Interviewer: The target is [ribosomal protein bS18]-alanine N-acetyltransferase from Bacillota.

Target sequence: MRPEDLDRVVEIENSAFLTPWSRSSFEAELRSNSKAHYMVACEGEEVVAYIGAWFIFEEAHITNIAVDSSRRGRGIGDRLLTEFVEYCRARSIKRMTLEVRKSNEVAIRLYKKHDFKTLGVRKGYYTDTGEDALLMWKVL

Starting nanobody, numbered sequentially along the chain: QVQLQESGGGLVQAGGSLRLSCAVSGIISQIDAMYWYRQAPGKQRELVAIIGDLLGARYADSAKGRFTISRDNTKNTVYLQMDNLKPEDTAVYYCNARAQRRMYWGQGTQVTVSS

Predicted structure:
Amino acid sequence: MRPEDLDRVVEIENSAFLTPWSRSSFEAELRSNSKAHYMVACEGEEVVAYIGAWFIFEEAHITNIAVDSSRRGRGIGDRLLTEFVEYCRARSIKRMTLEVRKSNEVAIRLYKKHDFKTLGVRKGYYTDTGEDALLMWKVL
Amino acid sequence: QVQLQESGGGLVQAGGSLRLSCAVSGIISQIDAMYWYRQAPGKQRELVAIIGDLLGARYADSAKGRFTISRDNTKNTVYLQMDNLKPEDTAVYYCNARAQRRMYWGQGTQVTVSS
Repeated sequence: MRPEDLDRVVEIENSAFLTPWSRSSFEAELRSNSKAHYMVACEGEEVVAYIGAWFIFEEAHITNIAVDSSRRGRGIGDRLLTEFVEYCRARSIKRMTLEVRKSNEVAIRLYKKHDFKTLGVRKGYYTDTGEDALLMWKVL
Repeated sequence: QVQLQESGGGLVQAGGSLRLSCAVSGIISQIDAMYWYRQAPGKQRELVAIIGDLLGARYADSAKGRFTISRDNTKNTVYLQMDNLKPEDTAVYYCNARAQRRMYWGQGTQVTVSS
């Protein structure tokens, strides 16, 4: 992910999340957070999805993953997650974690396809809805 | 929406011990991990230990065998027990929380280890 990608990344973020990151938050991640690792997916020159994580010791804690709502159902998220898992493996990451809304069945199916397992539940994690989060975990 | 306050720093002789505390308040249900970082003068801030709600404790190589992170959920407090302290452990120690996709930092507490 480059600064030039941020117009599209922010657009996707705003449509994907009820409490989106600001543009300045993404800028800070790219400029100042050496543990932050971000990857974009493009169709031609257009950014259509992104994924990011914080590398903590030998773990990648996924912070953001979203696909442009007009481009969902085309395997973009699957390909992006495939590439990001390999990116992490090449950098000696041994475990990956993420949180996902309990109701997000599409995302949960995608993560299970990539061998993420449910490790536990965080009650009331999403304050906007009061919804629980699944903590999911993958060994690389 | 998470507030962190460190305490327990101070001056100690090499070989001694200290226990740092981090009091946590605010929307605690959003916290997915707690961290201790330290920053020595002229150096970058470095991660020392992490404890997750479901994943347990992990440590930097420099801390393994000497430092223990723990958590008391009834008091909403995270601890860093530091044993066999060395002058190179001298730093400002920061408590940090990850809540959803955001990091929250405490103000730091000074640890000074004299030879």

All structures and outcomes here are computed predictions, untested by experiment.

The first round changes the binder with Y59->W and R101->Q. What happens?

Designer: The design ranks far below the starting one. Binder R101, in CDR3, originally forms a salt bridge with target E13, lies against F17, W21, T63 and N64, and hydrogen-bonds to the T19 backbone. Binder Y59 only grazes target F57. The variant has no reliable placement, so losing the arginine is a likely but unproven cause.

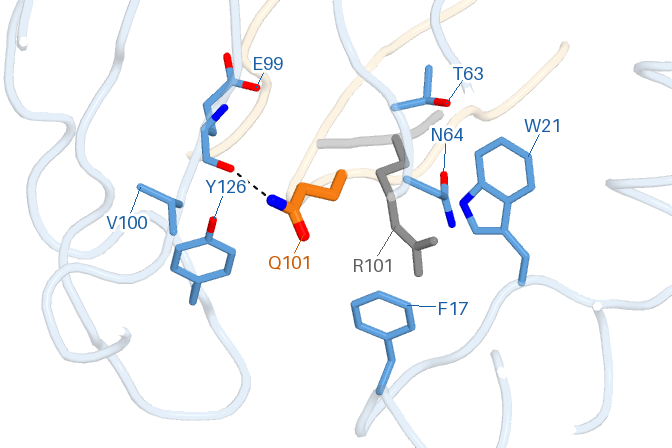
R101->Q near target F17, W21, T63 and N64, with the old side chain gray, the new one orange and target residues blue. Throughout, dashed lines are the polar contacts of just the one model drawn; the discussion ignores those that don't recur across predictions.

Interviewer: What about I50->S with R101->I?

Designer: That pair is predicted to weaken binding greatly, and its binding geometry is uncertain. Isoleucine cannot supply a charge for target E13, and serine offers target F57 less hydrophobic surface than binder I50 does. Either loss could matter.

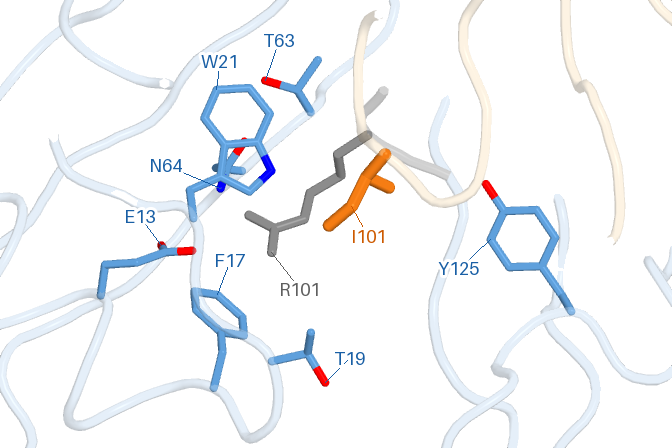
R101->I near target E13, F17, T19 and W21.

Interviewer: And I50->R with R101->S?

Designer: It ranks lower than the start. Binder R50 trades contact with target F57 for I56 and a salt bridge to E59. Binder S101 hydrogen-bonds with target W21 and T63 but loses E13, F17 and T19, while binder Q30 lets go of target T127. The new salt bridge apparently cannot cover these losses.

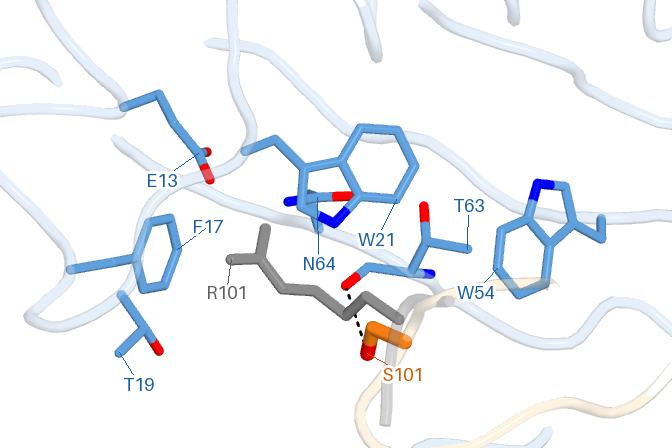
R101->S near target E13, W21 and T63.

Interviewer: How do S29->T, L55->V and R101->K fare?

Designer: Predicted binding weakens. Binder K101 keeps the positive charge but holds only target T63, which suggests that arginine's reach and flat, hydrogen-bonding tip matter too. The smaller binder V55 keeps target W137 but loses L119, and binder position 29 stays peripheral.

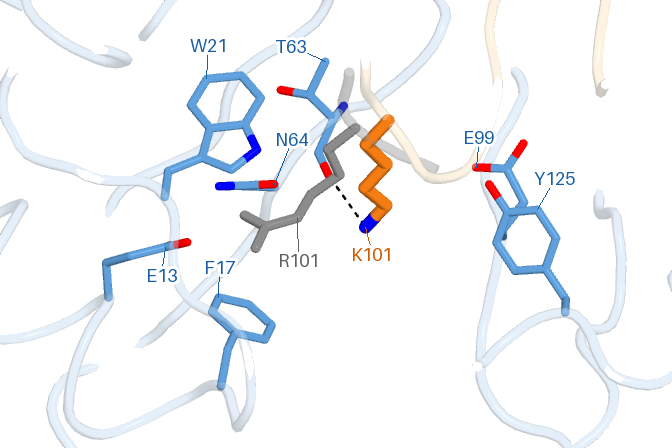
R101->K near target E13, W21, T63 and N64.

Interviewer: What does R58->G with R98->L do?

Designer: The ranking falls sharply. At the start, binder R58 rests on target F57 and pairs with E59, while binder R98 lies against target W54, pairs with E99 and hydrogen-bonds to H61 and the I62 backbone. No dependable complex emerges for the variant, plausibly because those glutamates lose their positive partners.

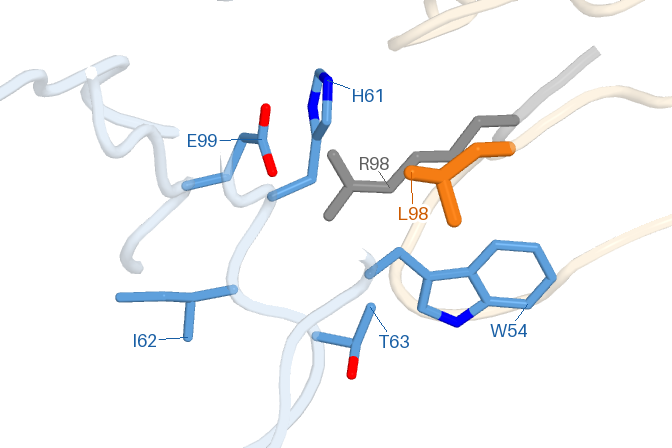
R98->L near target W54, H61, I62 and E99.

Interviewer: What follows from D53->V and M103->D?

Designer: The rank is about level, so the starting nanobody remains the best design so far. Binder V53 still touches target R122 but gives up the salt bridge. Binder D103 keeps methionine's contact with target W54 and adds a salt bridge to target K35. The gain and loss may cancel.

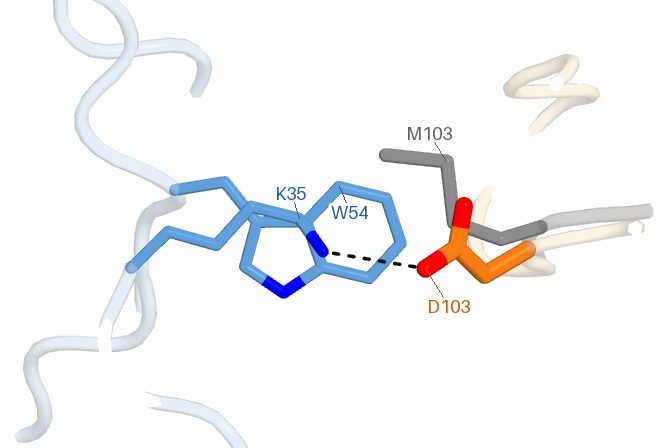
M103->D near target K35 and W54.

Interviewer: How about R58->F with Q100->M?

Designer: Binding is predicted to be much weaker. Phenylalanine cannot reproduce binder R58's salt bridge with target E59, and methionine lacks the amide that binder Q100 uses to hydrogen-bond to the target's Y125 backbone. These are plausible causes only, since the variant cannot be placed with confidence.

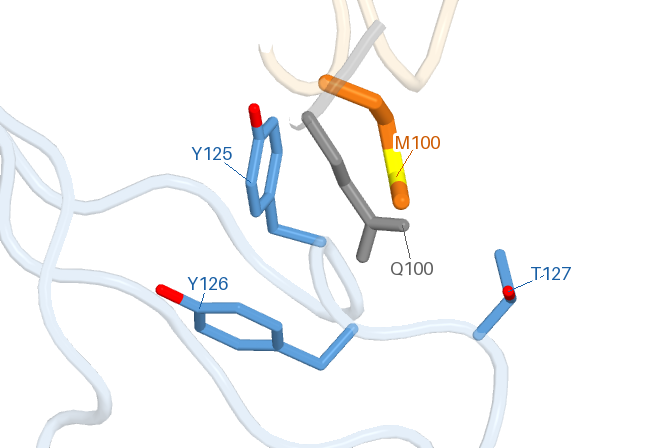
Q100->M near target Y125, Y126 and T127.

Interviewer: What happens with D32->S and Y35->K in CDR1?

Designer: This ranks higher and becomes the best design so far. Binder D32 touches target R122 and hydrogen-bonds to Y125, but it also sits near the negatively charged E99. Serine only brushes these residues, and binder K35 loses most of tyrosine's contact with target I56. With no contacts gained, relief of charge repulsion is a reasonable explanation, though neither change is tested alone.

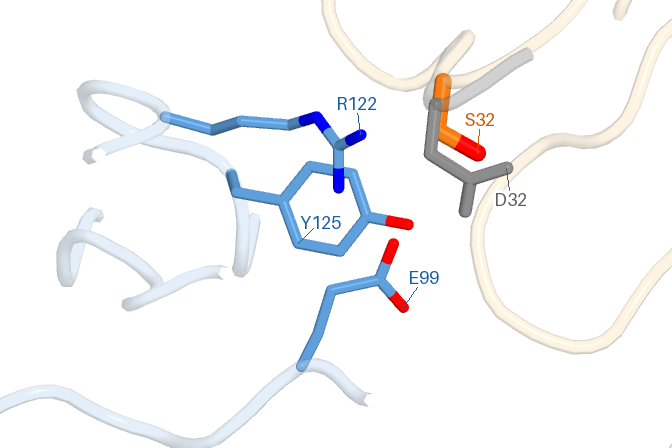
D32->S near target E99, R122 and Y125.

Interviewer: On that design, what do L54->K and R101->K do?

Designer: They rank much lower. Binder K54 keeps target L135 but loses G120. Binder K101 does pair with target E13 this time and touches W21, yet it loses F17, T19 and T63. A salt bridge alone seems an incomplete substitute for arginine, although the change at 54 may share the blame.

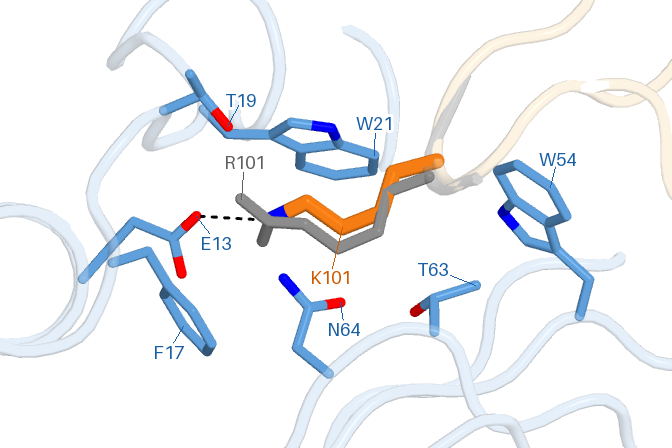
R101->K near target E13, F17, T19 and W21.

Interviewer: And L54->I with R101->I?

Designer: The pair is predicted to weaken binding severely, with no trustworthy arrangement of the complex. Binder L54's contacts with target G120 and L135 may depend on side-chain shape, but the stronger suspect is again the loss of arginine's network around target E13 and W21.

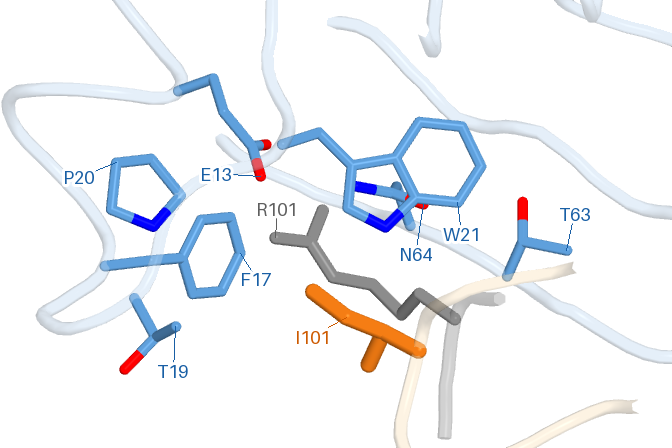
R101->I near target E13, F17, P20 and W21.

Interviewer: How do L54->M and L55->Y in CDR2 compare?

Designer: They rank below the best design so far. Binder M54 adds target V121 and R122 to leucine's contacts, and binder Y55 spreads beyond target L119 to H61, L135 and W137. Binder R58 also ends up near the like-charged target R95. That repulsion might contribute, but the contacts do not clearly explain the drop.

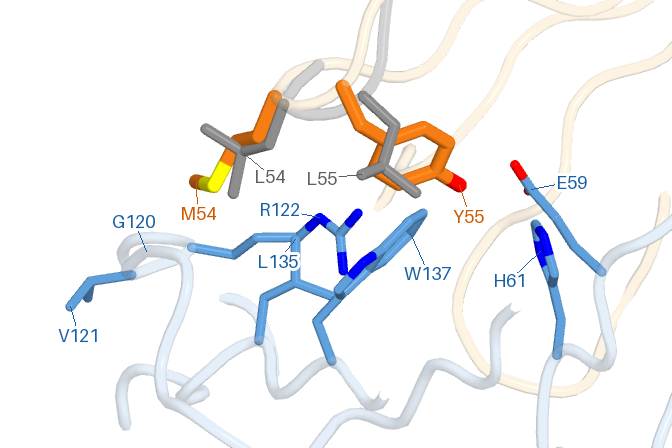
L55->Y and L54->M near target H61, V121, R122, L135 and W137.

Interviewer: What comes of K35->Y, G52->D and N96->H?

Designer: Together they are predicted to strengthen binding, and all three carry forward. The restored binder Y35 settles against target I56. Binder D52 forms a salt bridge with target R122 where glycine has no stable contact, taking over from binder D53. Binder H96, like the asparagine, has no consistent partner here. The credit cannot be divided, but improving without binder K35 fits the idea that S32 is the useful half of the earlier pair.

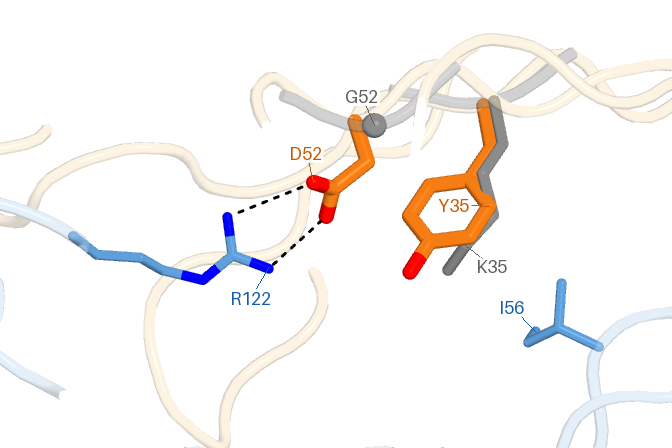
K35->Y and G52->D near target I56 and R122.

Interviewer: What about L54->F, L55->G and Y59->F?

Designer: That ranks far lower. In the best design so far, binder L55 nestles among target T97, L119, L135 and W137, and glycine gives all of that up. Binder F54 keeps target G120 and L135 but loses R122, whose salt bridge returns to binder D53. Binder position 59 stays marginal. Lost hydrophobic packing may contribute.

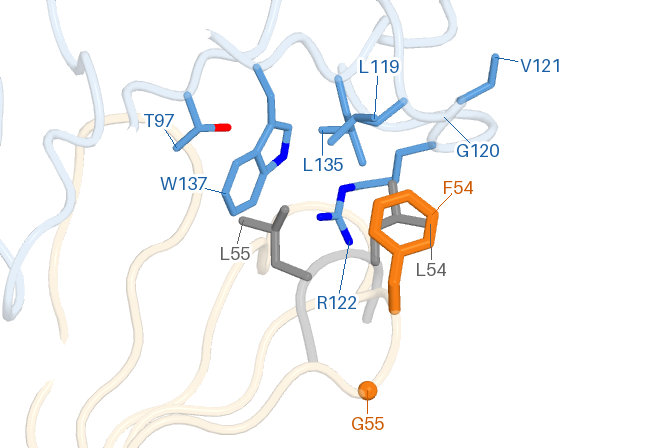
L54->F and L55->G near target L119, G120, R122, L135 and W137.

Interviewer: And S32->R with L55->S?

Designer: Predicted binding is essentially unchanged, and neither change is kept. Binder S55 loses nearly all of leucine's packing. Binder position 32, however, moves from touching target R122 to contacting Y125 and L135, hydrogen-bonding to T97 and pairing with E99. These gains may offset the loss, which would fit E99 disfavoring a nearby aspartate.

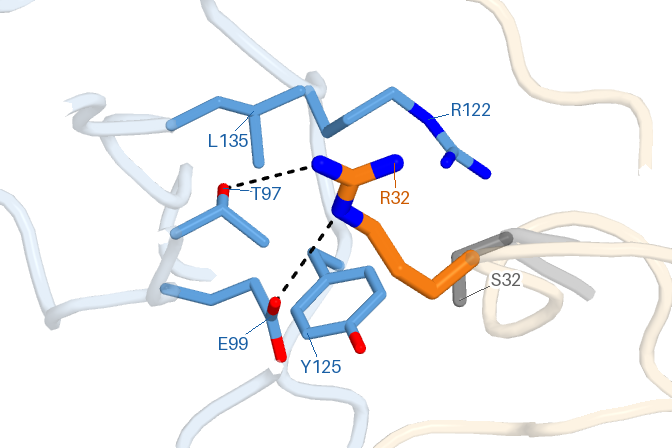
S32->R near target T97, E99, Y125 and L135.

Interviewer: How does the round with Q30->E and M103->G go?

Designer: It ranks higher, giving a new best design so far. Binder Q30 by now only skims target Y125, whereas E30 rests against target T127 and hydrogen-bonds to it. Binder G103 largely vacates target W54, while binder Y35 gains contact with that ring and binder H96 hydrogen-bonds to target K35. Removing methionine may let its neighbors settle closer, but either change could drive the gain.

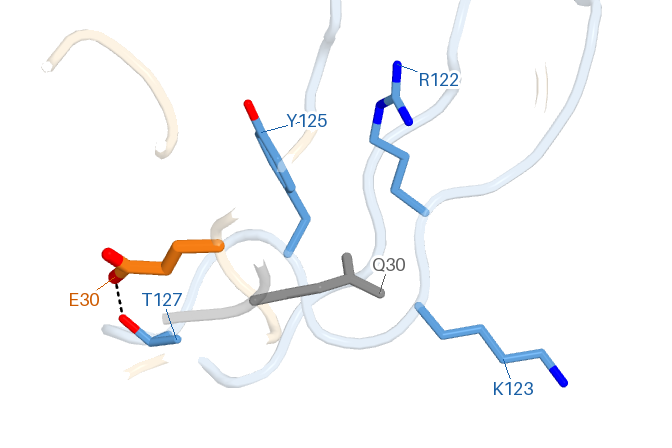
Q30->E near target Y125 and T127.

Interviewer: From there, what do S29->R, Y35->R and R58->L do?

Designer: They lower the rank steeply. Binder R29 gains contact with target G124, but binder R35 keeps only target I56, losing W54. Binder L58 touches target F57 and E59 without the salt bridge, and binder H96 loses target K35 and W54. The missing charge pair and the poorer cover of W54 are both plausible causes.

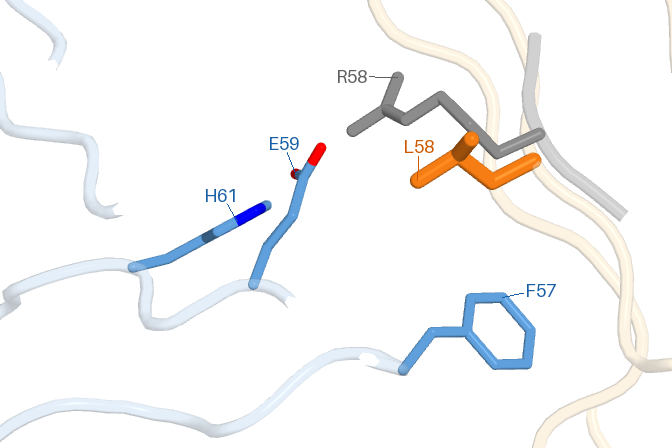
R58->L near target F57, E59 and H61.

Interviewer: What about R98->F with R101->N?

Designer: Much weaker binding is predicted. Binder F98 lies against target W54, H61 and T63 but cannot pair with E99 as arginine does. Binder N101 engages only target W21, leaving E13 behind. Aromatic packing and local hydrogen bonds apparently do not replace what the arginines provide.

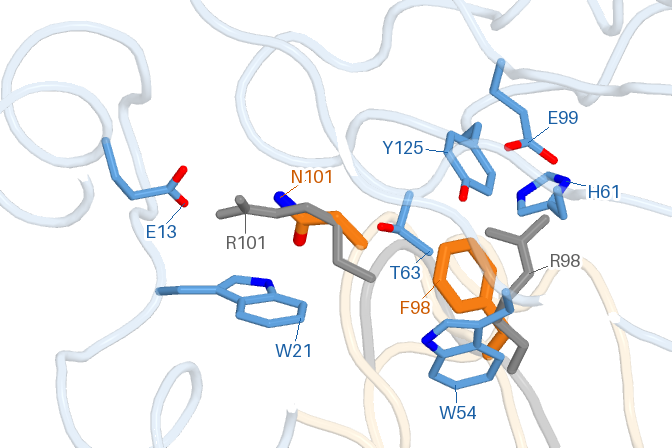
R101->N and R98->F near target E13, W21, W54, H61 and E99.

Interviewer: And Y59->F with R101->T?

Designer: This ranks lower. Binder position 59 hardly meets target F57 with either ring. Binder T101 touches and hydrogen-bonds to target W21 but loses E13, F17, T19, T63 and N64, making it the likelier cause.

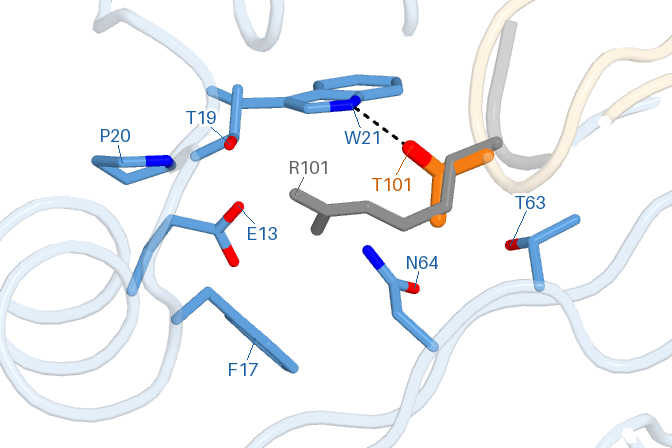
R101->T near target E13, F17, T19 and W21.

Interviewer: Which design is best overall?

Designer: The one carrying Q30->E, D32->S, G52->D, N96->H and M103->G, with binder position 35 back to tyrosine. It ranks far higher than the start, and its interface is predicted with confidence.

Final sequence: QVQLQESGGGLVQAGGSLRLSCAVSGIISEISAMYWYRQAPGKQRELVAIIDDLLGARYADSAKGRFTISRDNTKNTVYLQMDNLKPEDTAVYYCHARAQRRGYWGQGTQVTVSS

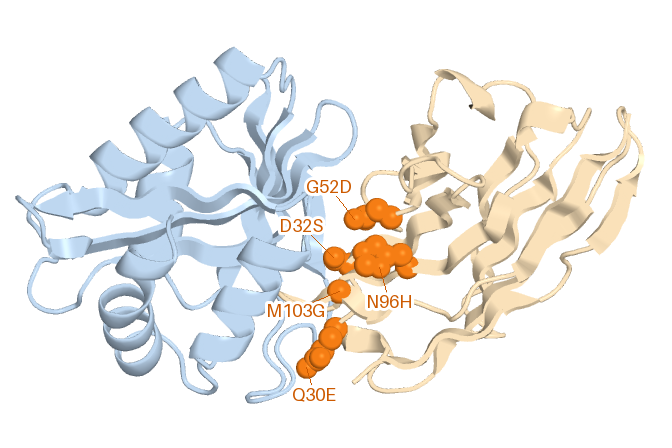
The whole final complex, with the target pale blue, the binder pale orange and side chains that differ from the start as orange spheres.

Interviewer: So what does this target want from a binder?

Designer: The predictions favor long, positive side chains facing its glutamates: binder R101 for target E13, R98 for target E99 and R58 for target E59. The case is strongest for R101, which also lies against target F17, W21 and T63. Every design replacing it ranks lower, even with lysine, although each carries other changes too. Target R122 is met by an aspartate, at binder position 52 in the best design.

Around these charges, the favored design keeps hydrophobic packing: binder Y35 on target W54 and I56, binder L47, I50 and A60 on target F57, and binder L54 and L55 across target L119, G120 and L135. Polar side chains supply hydrogen bonds, from binder E30 to target T127, binder H96 to target K35 and binder Q100 to the target's Y125 backbone. Binder position 103 can be as small as glycine, and position 32 accepts serine and perhaps arginine.

The predictions argue against replacing those three arginines, placing an acid at binder position 32 beside target E99, or stripping binder L55's packing without compensation. They also give no reason to enlarge the two CDR2 leucines, since the bulkier pair touches more of the target and still ranks lower.